Client: The target is a LytTR family transcriptional regulator from Emticicia, and the binder is a nanobody.

Target sequence: MKTIRISKKDISPQEILYLESQGNYTMVYLNGNRKTLSSRTLQIFEEKLKDYNFFRVNRSHIVNFAAIEWLSTSCKDMCILLKSAEQFSISRRRRKLLSNIKR

Starting nanobody: QVQLQESGGGLVQPGGSLRLSCAASGSISSISMMGWYRQTPGNQRELVATIVSDGIIFYADSLKGRFTISRENAENTVYLQMNSLKPEDTAIYYCKYGVRANRYKYRPYWGQGTQVTVSS

How does the nanobody sit on the target?

Consultant: Every structure and binding outcome here is a computed prediction, not a measurement. Numbering runs sequentially along each chain, with no antibody scheme.

The binder's CDR3 loop makes backbone hydrogen bonds from Tyr104 to target Ser89 and from Tyr106 to target Gln87. Binder Lys105 and Arg100 form salt bridges with target Glu20 and Asp77, respectively. In CDR2, Val52, Ile56 and Phe58 gather around target Trp70, while framework residues Leu47 and Trp110 rest on target Glu69 and Ala85.

Client: What does the first round's change to the binder, Gly98→Tyr in CDR3, do?

Consultant: Predicted affinity falls sharply. Gly98 only grazes target Gln87, and the variant cannot be placed reliably. Glycine has no side chain, so a ring may not fit here.

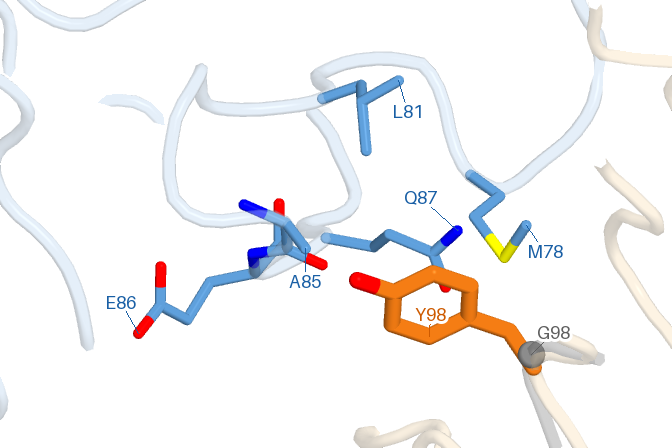
Binder Gly98→Tyr overlaid on the earlier pose near target Met78, Leu81 and Gln87, with the old residue gray, the new orange and the target's residues blue. These views use one predicted model apiece and draw its polar contacts as dashes; the text follows the consensus of the predictions, so the two can differ.

Client: What about Phe58→Ser, Gly98→Ala and Tyr106→Asn together?

Consultant: They are predicted to weaken binding greatly, and no dependable pose emerges. Two rings disappear, one from target Trp70 and one from target Asp77, Met78, Gln87 and Phe88. Lost packing is plausible, but no change can be singled out.

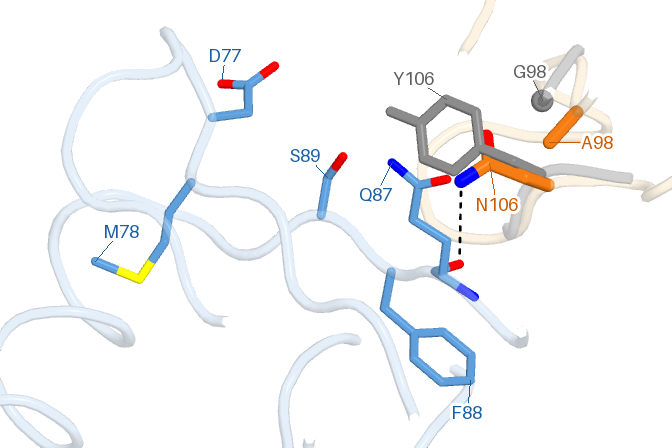
Binder Tyr106→Asn and Gly98→Ala beside target Asp77, Met78, Gln87 and Phe88.

Client: And Ile56→Thr with Arg100→Leu?

Consultant: That pair is computed to be very unfavorable, with its placement uncertain. Threonine offers less nonpolar surface to target Trp70 and Cys75, and leucine cannot keep the salt bridge to target Asp77. Either could matter.

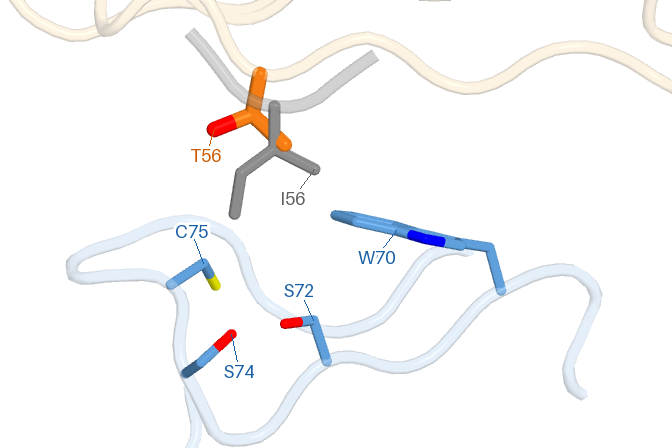
Binder Ile56→Thr overlaid on the earlier pose near target Trp70 and Cys75.

Client: How does Gly98→Phe fare?

Consultant: Predicted affinity falls steeply, without a trustworthy pose. Since phenylalanine lacks tyrosine's hydroxyl, the shared problem is probably bulk near target Gln87 or the loss of glycine's backbone freedom.

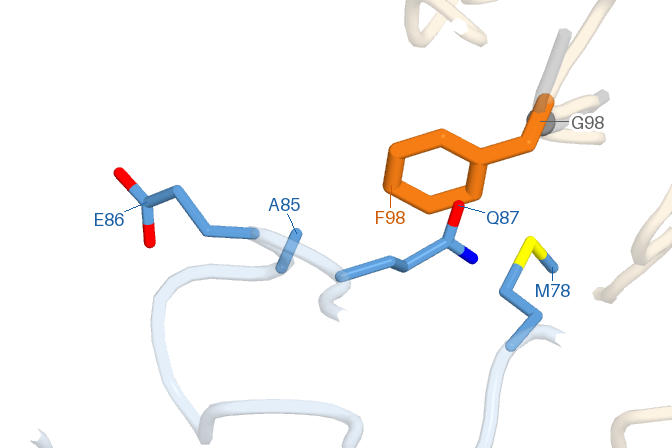
Binder Gly98→Phe overlaid on the earlier pose near target Met78, Ala85 and Gln87.

Client: What happens with Lys105→Asn?

Consultant: It is predicted to weaken binding. Lysine lies along target His61 and Phe88, hydrogen-bonds to Tyr18 and pairs with Glu20. The variant's contacts are uncertain, but short, neutral asparagine probably lacks the necessary reach and charge.

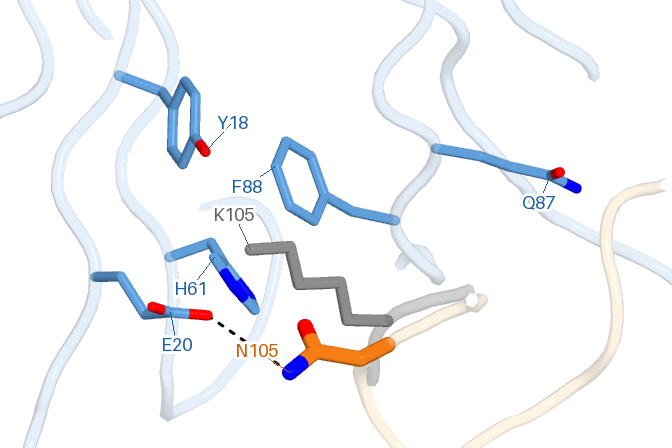
Binder Lys105→Asn among target Tyr18, Glu20, His61 and Phe88.

Client: And Asp54→Tyr, Lys96→Arg and Arg100→Asn?

Consultant: Predicted affinity falls a long way. The original residues hydrogen-bond to the target backbone at Lys76 and Ala85 and pair with target Asp77, respectively. Losing that salt bridge is a suspect, but three changes and no reliable pose leave the cause open.

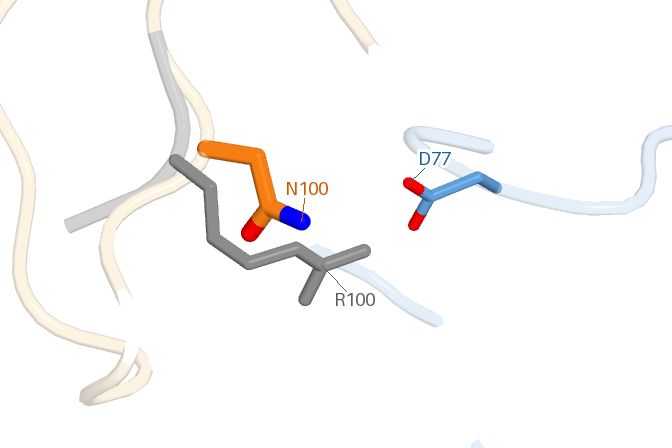
Binder Arg100→Asn overlaid on the earlier pose beside target Asp77.

Client: What does Tyr106→Gln do alone?

Consultant: It is computed to be strongly unfavorable, so the starting design remains the current lead. No convincing pose is found. Glutamine can hydrogen-bond, but presumably cannot replace a flat ring against target Met78, Gln87 and Phe88.

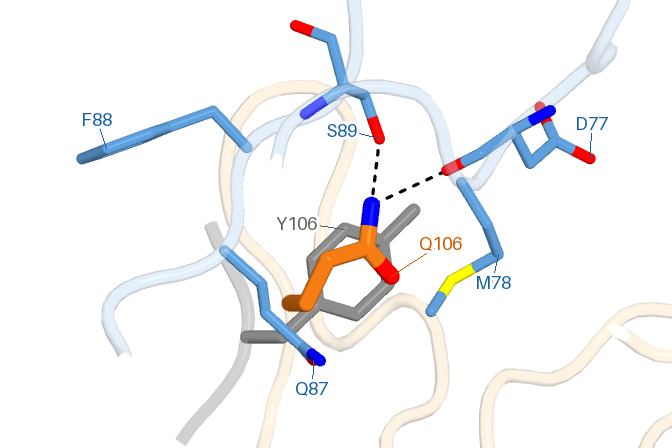
Binder Tyr106→Gln beside target Asp77, Met78, Gln87 and Phe88.

Client: And Tyr106→His?

Consultant: Predicted affinity rises, making this the current lead. Histidine keeps the backbone pairing with target Gln87 and still lies against Asp77 and Phe88, though it leaves Met78. It hydrogen-bonds to target Gln87, Ser89 and the Asp77 backbone, suggesting that a compact polar ring suits this spot.

Elsewhere, binder Tyr37, Thr50 and Val52 gain packing, while Ser32 and Arg103 lose contacts, so the benefit may not be entirely local.

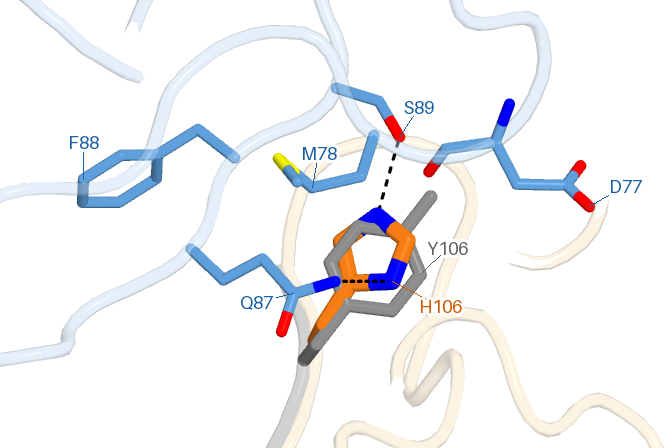
Binder Tyr106→His beside target Asp77, Gln87, Phe88 and Ser89.

Client: From there, what about Phe58→Lys, Asn102→Ser and His106→Tyr?

Consultant: The combination is predicted to strengthen binding and becomes the current lead. Lys58 lies against target Trp70 as phenylalanine does, and a long, positive side chain can suit an electron-rich ring. Position 102 has no steady target contact before or after. The restored Tyr106 meets target Met78 and keeps the backbone pairing, but gives up histidine's other hydrogen bonds. These contacts do not clearly explain the gain.

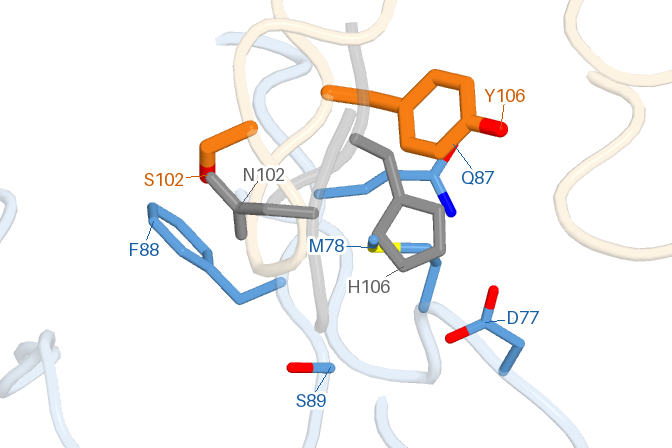
Binder His106→Tyr and Asn102→Ser with target Asp77, Met78 and Gln87.

Client: How about Pro108→Arg in CDR3?

Consultant: Predicted affinity falls sharply. Arginine retains proline's packing against target Ala85 and Glu86, and even adds a salt bridge to Glu86 and a hydrogen bond to the Ser84 backbone. Binder Tyr104 leaves target Ser60, but the contacts hardly account for the drop. Proline's rigidity may hold the loop in shape.

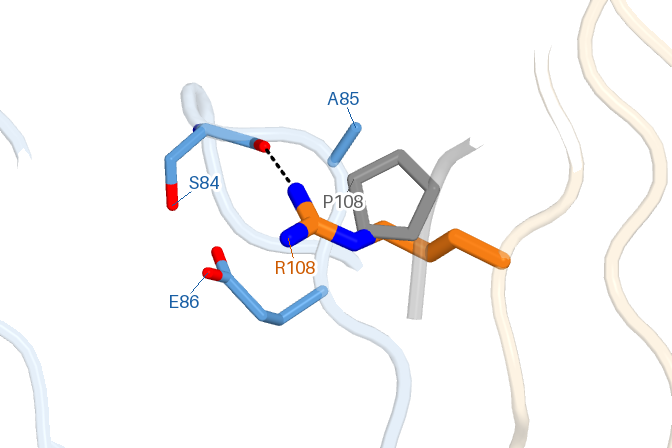
Binder Pro108→Arg beside target Ser84, Ala85 and Glu86.

Client: And Lys96→Asp, at the base of that loop?

Consultant: This is computed to be unfavorable. In the current lead, lysine only brushes target Gln87, and aspartate scarcely reaches Ala85. Binder Tyr37 and Tyr104 lose their packing against target Ala85 and Ser60, respectively, so the charge reversal may act indirectly.

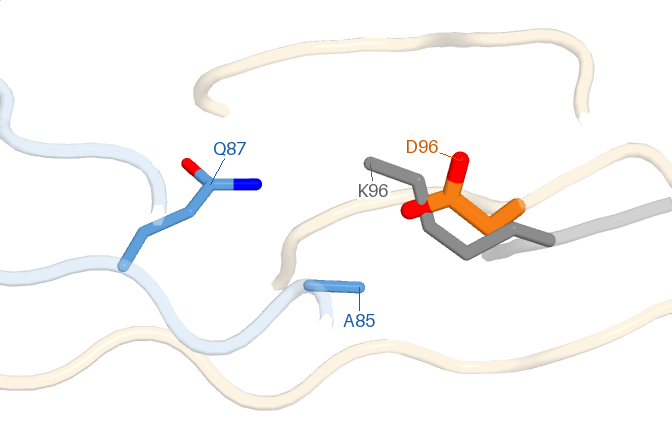
Binder Lys96→Asp near target Ala85 and Gln87.

Client: What comes of Ser53→Thr, Arg103→Lys and Tyr106→Arg?

Consultant: They are predicted to weaken binding severely, leaving no credible pose. The first two are conservative changes at positions that only skim the target. That casts suspicion on replacing the ring beside target Met78 with a flexible, charged chain, though this round does not isolate it.

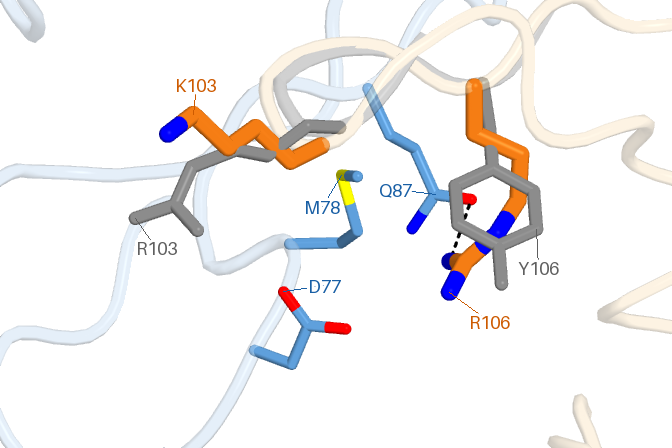
Binder Tyr106→Arg and Arg103→Lys with target Asp77, Met78 and Gln87.

Client: And Lys58→Phe with Arg103→His?

Consultant: Predicted affinity falls greatly, for no reason evident in the contacts. Position 58 still meets target Trp70, position 103 stays marginal, and binder Asp54 gains a hydrogen bond to the target's Lys76 backbone. Both changes remove positive charge, which might matter near target Glu69 and Asp77.

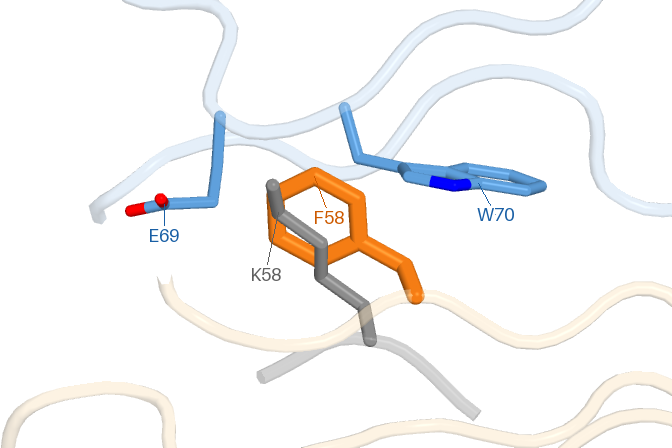
Binder Lys58→Phe beside target Glu69 and Trp70.

Client: What about Lys105→Arg, Tyr106→Phe and Pro108→Ser?

Consultant: The set is computed to be unfavorable. Arginine keeps the salt bridge to target Glu20 and reaches the Ser21 backbone, but loses lysine's contacts with Tyr18, His61 and Phe88. Phe106 lies along target Gln87 to Ser89, yet the backbone pairings of binder positions 104 and 106 both vanish. Ser108 gives up most of proline's packing. Any of these losses could contribute.

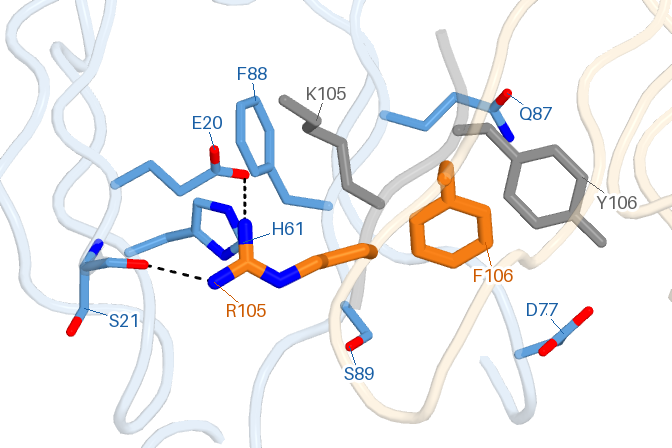
Binder Lys105→Arg and Tyr106→Phe with target Glu20, Ser21, Gln87 and Phe88.

Client: How do Met33→Asn in CDR1 and Tyr104→Asp in CDR3 fare?

Consultant: Predicted affinity rises, and both changes enter the current lead. Asn33 only grazes target Gln87, where methionine packs. Asp104 leaves target Ser60 but keeps the Asn58 contact and the backbone pairing with Ser89, adding packing and another hydrogen bond to that serine.

Its negative charge may also suit nearby target Arg59, which binder Arg103 now approaches with a potentially repulsive like charge. Aspartate offers the readier explanation, but neither change appears alone.

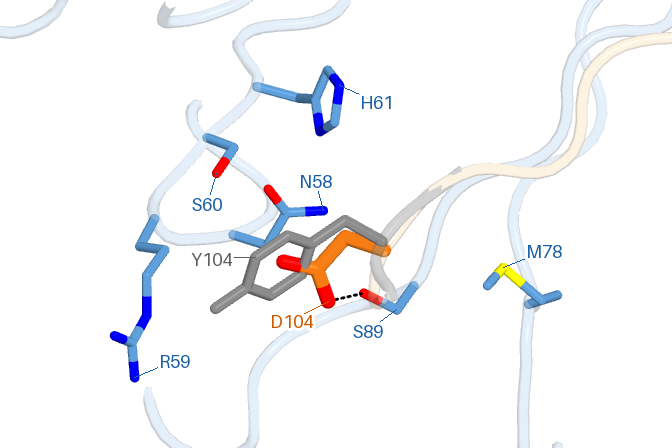
Binder Tyr104→Asp among target Asn58, Arg59, Ser60 and Ser89.

Client: And Asp104→Tyr, Lys105→Arg and Pro108→Ser?

Consultant: Together they are predicted to weaken binding. The pose shifts, and both backbone pairings, with target Gln87 and Ser89, are lost. Arginine again holds target Glu20 while leaving Tyr18 and Phe88. New hydrogen bonds from binder Ser32, Asn33 and Ser108 apparently do not compensate.

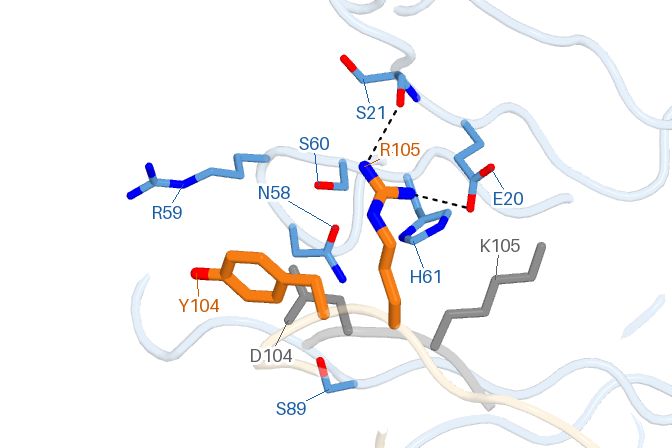
Binder Asp104→Tyr and Lys105→Arg with target Glu20, Ser21, Asn58 and Arg59.

Client: What does Tyr106→Asp do?

Consultant: It is computed to be highly unfavorable, and the binder has no well-defined placement. Aspartate removes the ring resting on target Met78 and Gln87, and may put a negative charge too close to target Asp77.

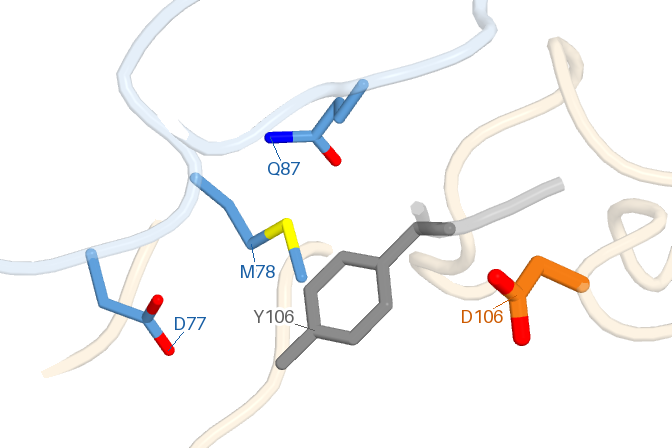
Binder Tyr106→Asp overlaid on the earlier pose near target Asp77, Met78 and Gln87.

Client: And Ile56→Gly in CDR2?

Consultant: Predicted affinity falls. Isoleucine sits against target Trp70, which glycine hardly reaches, so lost nonpolar packing is a likely cause. Farther away, binder Asp104 and Lys105 each lose a hydrogen bond, to target Ser89 and Tyr18, although other contacts form.

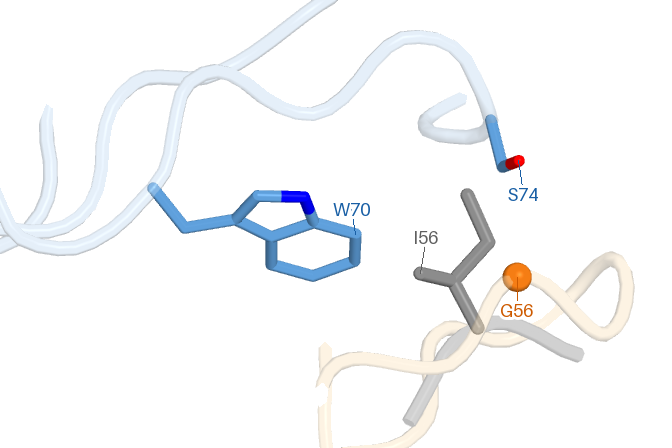
Binder Ile56→Gly beside target Trp70 and Ser74.

Client: Which design comes out best overall?

Consultant: The current lead, from round fifteen: QVQLQESGGGLVQPGGSLRLSCAASGSISSISNMGWYRQTPGNQRELVATIVSDGIIKYADSLKGRFTISRENAENTVYLQMNSLKPEDTAIYYCKYGVRASRDKYRPYWGQGTQVTVSS

It carries Met33→Asn, Phe58→Lys, Asn102→Ser and Tyr104→Asp. Its predicted affinity is far above the starting design's, and its interface is modelled with confidence.

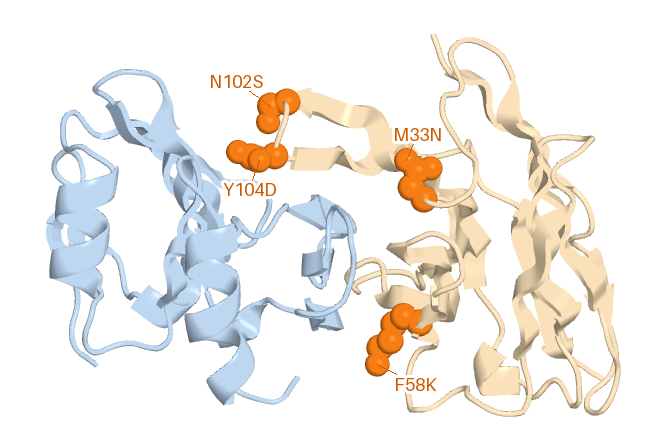
The whole final complex, with the target pale blue, the binder pale orange and the side chains that differ from the start as orange spheres.

Client: So what does this target want from a binder?

Consultant: The predictions favor a CDR3 whose backbone pairs with target Gln87 and Ser89. At binder position 104, aspartate fits well, at least alongside Asn33. Position 105 favors lysine, which reaches target Glu20, Tyr18 and Phe88 together. Position 106 favors a ring that can hydrogen-bond: the best design has tyrosine, although histidine comes out ahead in the only direct comparison.

Around that core, the predictions support keeping binder Gly98 small, Pro108 against target Ala85 and Glu86, and probably Arg100 opposite target Asp77. Target Trp70 favors substantial packing partners, supplied by binder Val52, Ile56 and Lys58, though the evidence for Lys58, as for Arg100, comes only from combined changes.

The predictions disfavor aromatic rings at binder position 98, side chains without a ring at 106, aspartate at 96 and glycine at 56. They also caution against chasing extra contacts, since Arg108 gains a salt bridge while predicted affinity falls sharply.